Mutating a minibinder against a DinB-like protein

The starting design is a 68-residue minibinder that rests two helices against its target, a DinB-like domain-containing protein from unclassified Chloroflexota. All structures and binding effects described here come from computation, not from laboratory measurement.

Target sequence: MPNPLVQALIAHFDSVFEGPNGDYPAVLEALSGISVTQALWKPLPKQNSIWQIVEHLIASKEWQIDMLKQGQAASPVWTDHSGDEIEWQAALGQLRDAHHRLKLALAQVSEDELLTIPVAEWNRTLLELILSSGPAHEAHHAGQIDYLKGLQAK

Starting binder: MDEKRKEGLKFLKVLLKLAKKSKDPNFFQFHFGFPVYYLSKDDDPEAKELLEYAKKWFKKNGLDTSFF

On the binder's first helix, Glu7, Lys10, Phe11 and Val14 cover target residues between Pro4 and His12, while Leu18 reaches target Leu127. On the second, Phe27 and Phe28 lie against target Glu128, and Phe30, His31 and Phe34 cover a patch that includes target His12, Val16, Leu131 and Pro135. Every mutation is made in the binder, and each mutant is compared with the parent sequence, the best design up to that point.

What would you expect Lys10Ala to do to binding, if anything? Probably strengthen it. Alanine gives up the lysine's salt bridge to target Glu111 but still touches Pro4 and Leu5, and binder Val14 gains contact with target Leu127. A small side chain may let the helix settle closer. This mutant becomes the parent sequence.

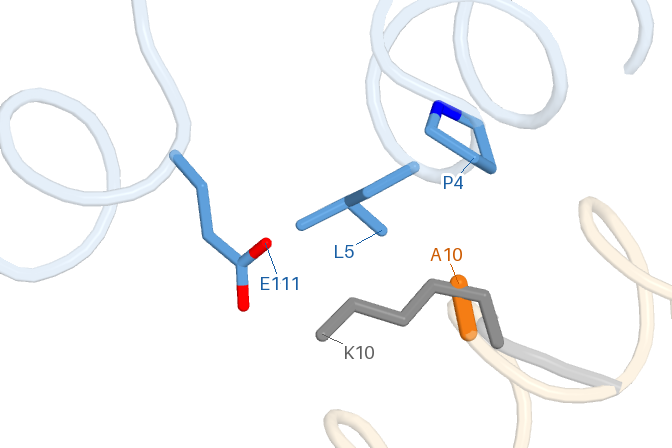
Lys10Ala beside target Pro4, Leu5 and Glu111, with the old side chain gray, the new one orange and target residues blue. These views use one predicted model apiece and draw its polar contacts as dashes; the text follows the consensus of the predictions, so the two can differ.

Is predicted binding enhanced by Ala10Arg with His31Tyr? No, it is greatly diminished, and no reliable bound arrangement emerges. In the parent, His31 hydrogen-bonds to target His12 and the backbone of Leu131. A larger tyrosine may be unable to do the same, though the arginine could also be responsible.

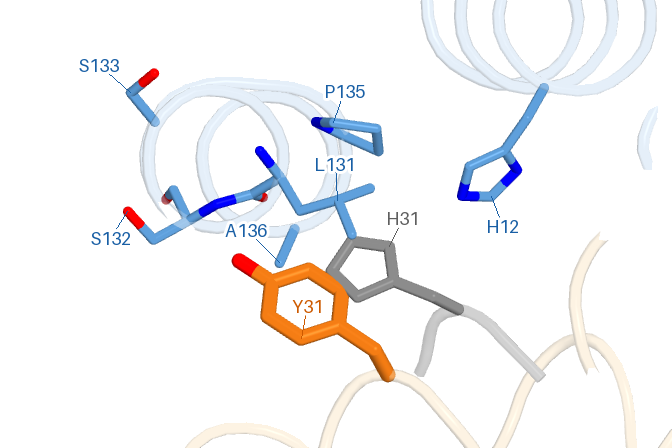
His31Tyr among target His12, Leu131, Pro135 and their neighbors.

How would binding shift if the binder took on Leu15Gly and Phe28Trp? It would likely weaken sharply, leaving the binder's position uncertain. Leu15 only grazes target Leu131, and Phe28 rests on Glu128. Glycine may destabilize the first helix, or tryptophan may crowd the interface.

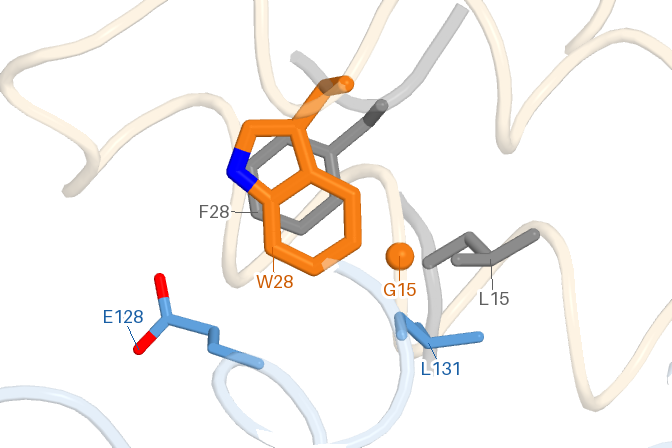
Phe28Trp and Leu15Gly with target Glu128 and Leu131.

What should Lys6Glu and Ser22Tyr do to binding? Probably weaken it. Position 6 still touches target Pro4, and the tyrosine adds hydrogen bonds to Arg124 and Glu128. Binder Lys21 also pairs with Glu128, while Phe28 leaves that residue and joins Phe11 on target Leu131. The new contacts do not explain the decline.

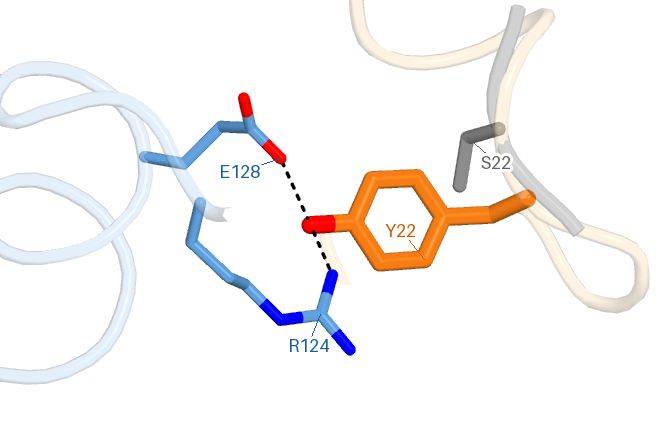
Ser22Tyr with target Arg124 and Glu128.

Does the Lys6Ile and Leu9Met mutant improve predicted binding? No, it is essentially unaltered. Isoleucine touches target Pro4 as lysine does, and neither side chain at position 9 holds a target contact. The parent sequence stays.

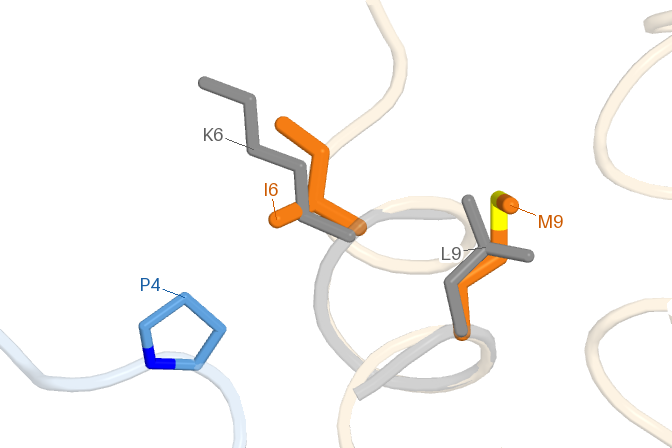
Lys6Ile and Leu9Met, with target Pro4.

How would binding respond to Val14Leu with Tyr38Asp? It would likely become much weaker, with no dependable docking. Val14 fits against target Leu5 and Leu127, where a longer branch may lack room. Tyr38 only brushes target Ala11, but a charged replacement could disturb the binder itself.

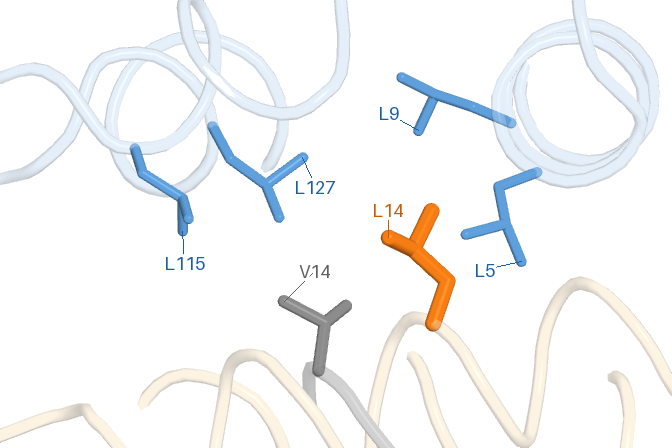
Val14Leu among target Leu5, Leu9, Leu115 and Leu127.

What effect would you expect from Gly8Phe? Probably a large loss of binding. Gly8 has no lasting target contact, yet the mutant cannot be placed with confidence. Crowding by the ring in this sequence is possible, but the contacts give no explanation.

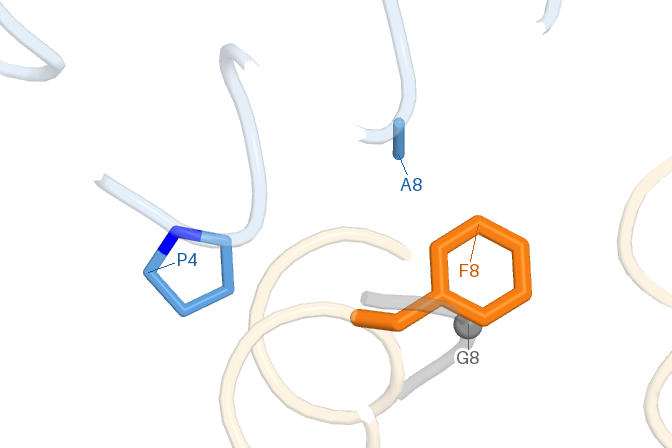
Gly8Phe laid onto the earlier design's pose, with target Pro4 and Ala8.

Is binding predicted to gain from Phe11Leu and Lys13Arg? No, it falls steeply. Phe11 spans target Leu5, Ala8, Leu9 and His12, whereas leucine reaches only the first two. Position 13 stays clear of the target, so the missing ring is the likelier cause.

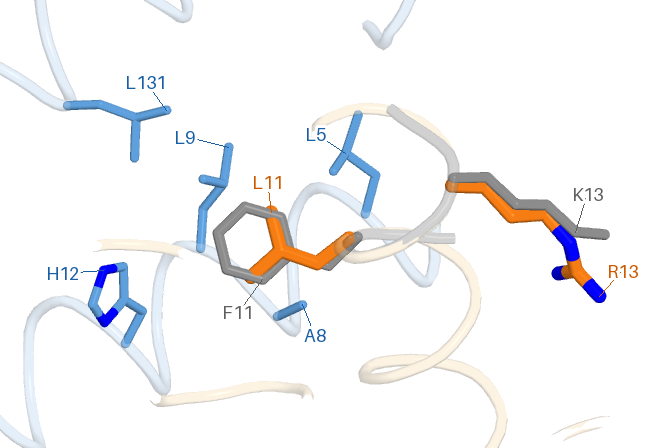
Phe11Leu and Lys13Arg, with target Leu5, Ala8, Leu9, His12 and Leu131.

How would binding change with Lys21Arg and Tyr37Lys? It would probably strengthen. Tyr37 has no steady partner, but lysine forms a salt bridge with target Asp23 and a hydrogen bond to the backbone of Asn21. Binder position 21 makes no consistent contact before or after, which points to the lysine without proving it. Both mutations enter the parent sequence.

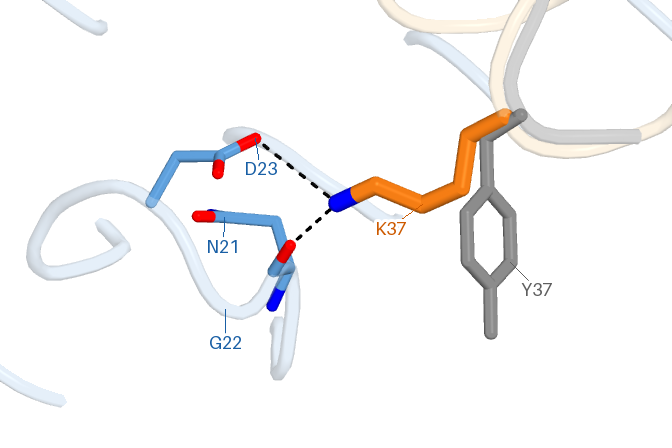
Tyr37Lys with target Asn21, Gly22 and Asp23.

What would you expect of Ala10Thr with Leu15Phe? Probably far weaker binding, as no convincing complex forms. Threonine branches close to the backbone and may sit poorly against target Pro4 and Leu5. Alternatively, phenylalanine may be too bulky where leucine just reaches target Leu131.

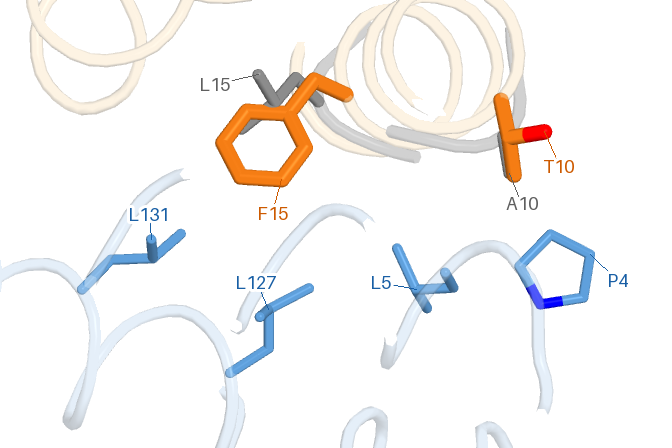
Ala10Thr and Leu15Phe with target Pro4, Leu5, Leu127 and Leu131.

Is predicted binding enhanced by Ala10Glu? No, it is diminished. Glutamate still touches target Pro4 and Leu5 but brings a negative charge near Glu111, and binder Val14 loses target Leu127. Repulsion and added bulk may both contribute.

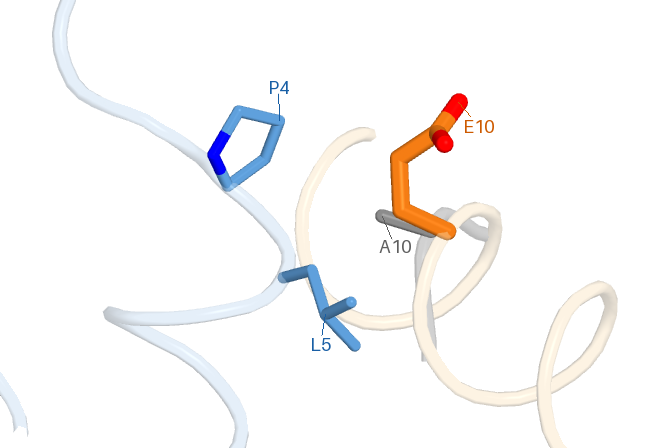
Ala10Glu with target Pro4 and Leu5.

How would binding shift with Glu3Gln and Ala10Met? It would likely weaken. Position 3 loses a faint touch on target Met1. Methionine keeps Pro4 and Leu5, but binder Val14 again parts from target Leu127. That contact is absent with lysine, glutamate and methionine at position 10, suggesting that size matters whatever the charge.

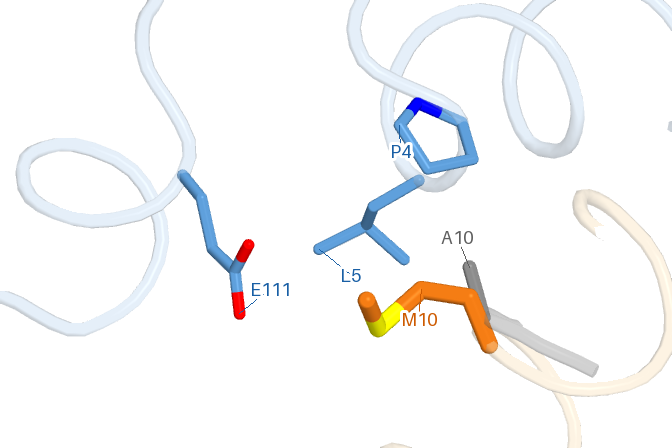
Ala10Met with target Pro4, Leu5 and Glu111.

What might Glu7Gln and Phe27Lys do to binding? Probably strengthen it. Glutamine keeps the glutamate's contacts with target Pro4, Gln7 and Ala8, while lysine gives up the ring's hold on Glu128 and Ser132. The contacts do not account for the gain, although both mutations make the binder more positive, which may suit the target's nearby acidic residues. Both are carried into the parent sequence.

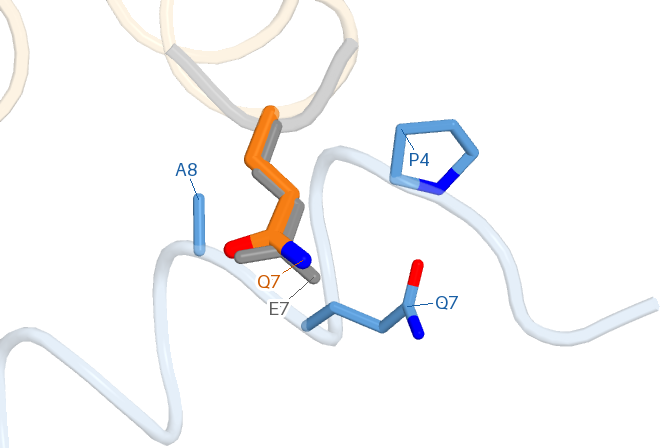
Glu7Gln with target Pro4, Gln7 and Ala8.

Does Lys41Asn improve predicted binding? No, it is much the same. Neither side chain at this loop position engages the target, and the parent keeps its lysine.

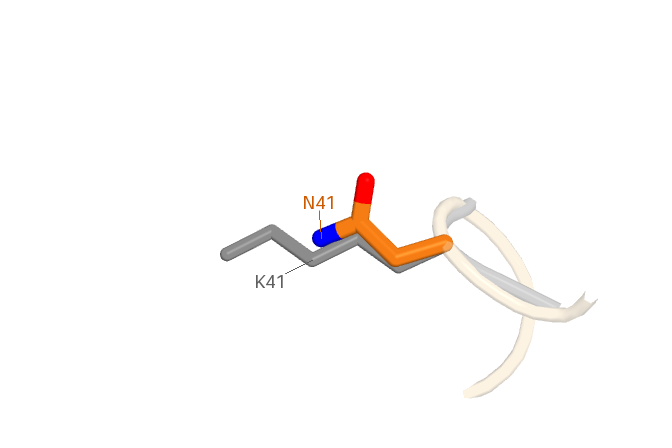
Lys41Asn, with no target residue close enough to draw.

How would binding respond to Leu9Met alone? It would probably not shift. Position 9 again stays off the interface, and although binder Lys27 comes near the like charge of target Arg124, there is no evident cost. The mutation is not kept.

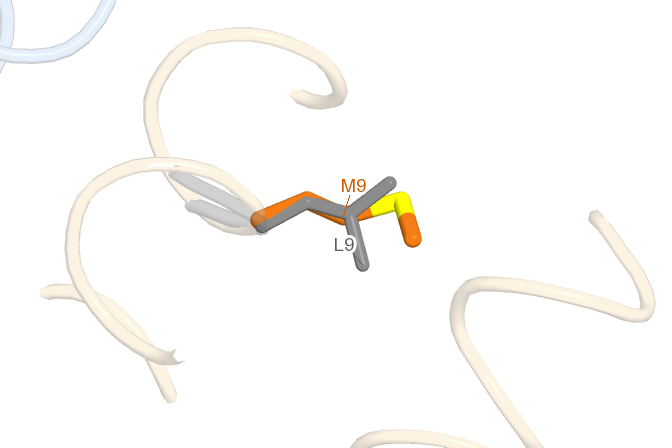
Leu9Met, with no target residue within drawing range.

What would you expect Gln7Leu and Phe34Asn to do to binding? Probably weaken it. Leucine retains the glutamine's contacts. Asparagine, however, trades the ring's packing across target Ala8, Ala11, His12 and Ser15 for hydrogen bonds to His12 and Ser15. Binder Lys6, Phe11 and His31 also lose target Pro4, Leu5 and Pro135, respectively. Hydrogen bonds seem a poor substitute for the ring here.

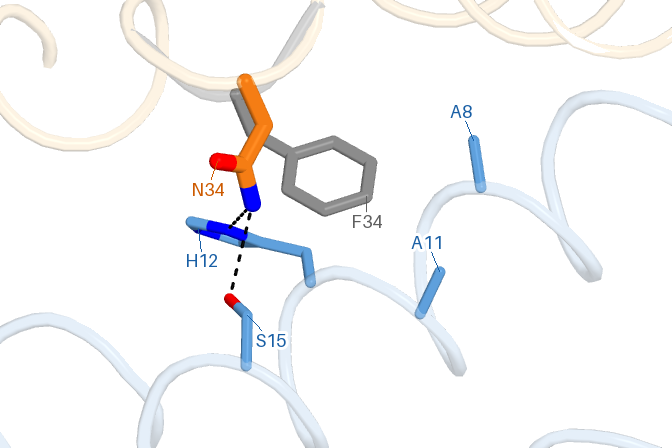
Phe34Asn with target Ala8, Ala11, His12 and Ser15.

Is predicted binding enhanced by Gly8Phe together with Gly33Lys? No, it is essentially unaltered, and the parent stays. Neither new side chain holds a target contact. Binder Leu18 gains target Thr125 and Lys27 nears Arg124, while His31 loses Pro135 and Phe34 loses Ala8. The earlier large loss with Gly8Phe therefore seems to depend on the surrounding sequence, though whether Gly33Lys or the changed parent makes the difference is unresolved.

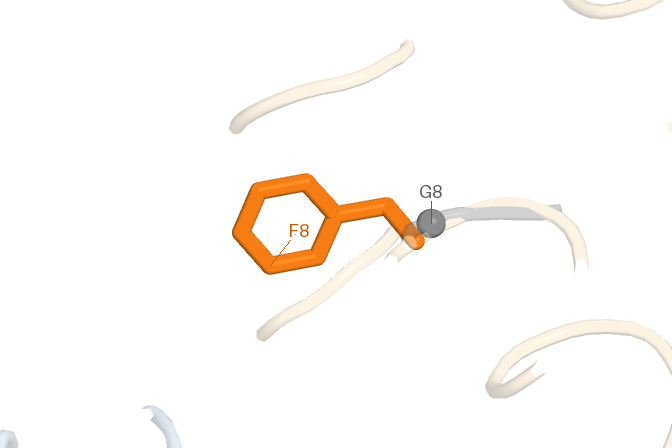
Gly8Phe, with no target residue near enough to show.

The best design overall carries Glu7Gln, Lys10Ala, Lys21Arg, Phe27Lys and Tyr37Lys. It is predicted to bind far better than the starting design, with a confidently modelled interface in which binder Arg21 now forms a salt bridge with target Glu128.

Final binder: MDEKRKQGLAFLKVLLKLAKRSKDPNKFQFHFGFPVKYLSKDDDPEAKELLEYAKKWFKKNGLDTSFF

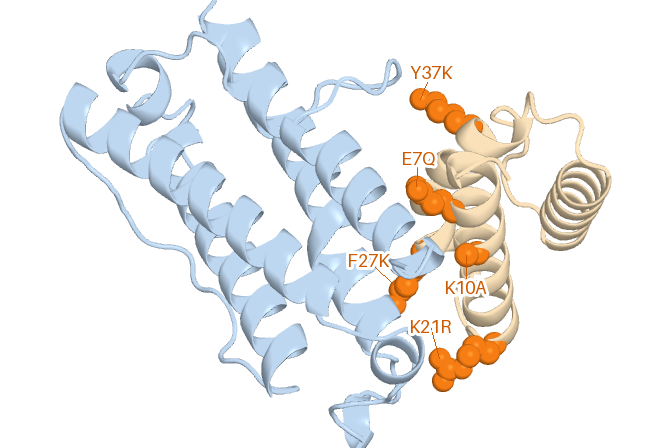
The whole final complex, with the target pale blue, the binder pale orange and side chains that differ from the start as orange spheres.

Against this target, the predictions favor a largely nonpolar core with positive charges at its edge. Binder Phe11 and Phe34 appear to need broad rings to cover the target helix around Ala8 and His12, and His31 supplies hydrogen bonds to target His12 and the Leu131 backbone. Phe30 packs widely beside it, though it is never varied. Position 10 does best with alanine, which accompanies contact between Val14 and target Leu127. At the rim, the favored design has neutral glutamine at 7, lysine at 27, and Arg21 and Lys37 facing target Glu128 and Asp23, while positions 9 and 41 look tolerant.

The predictions disfavor long or acidic side chains at position 10 and smaller ones at 11 or 34. They also advise caution with added bulk at 14, 15, 28 and 31, although that evidence comes entirely from paired mutations, and with a large side chain at 8, whose effect depends on context.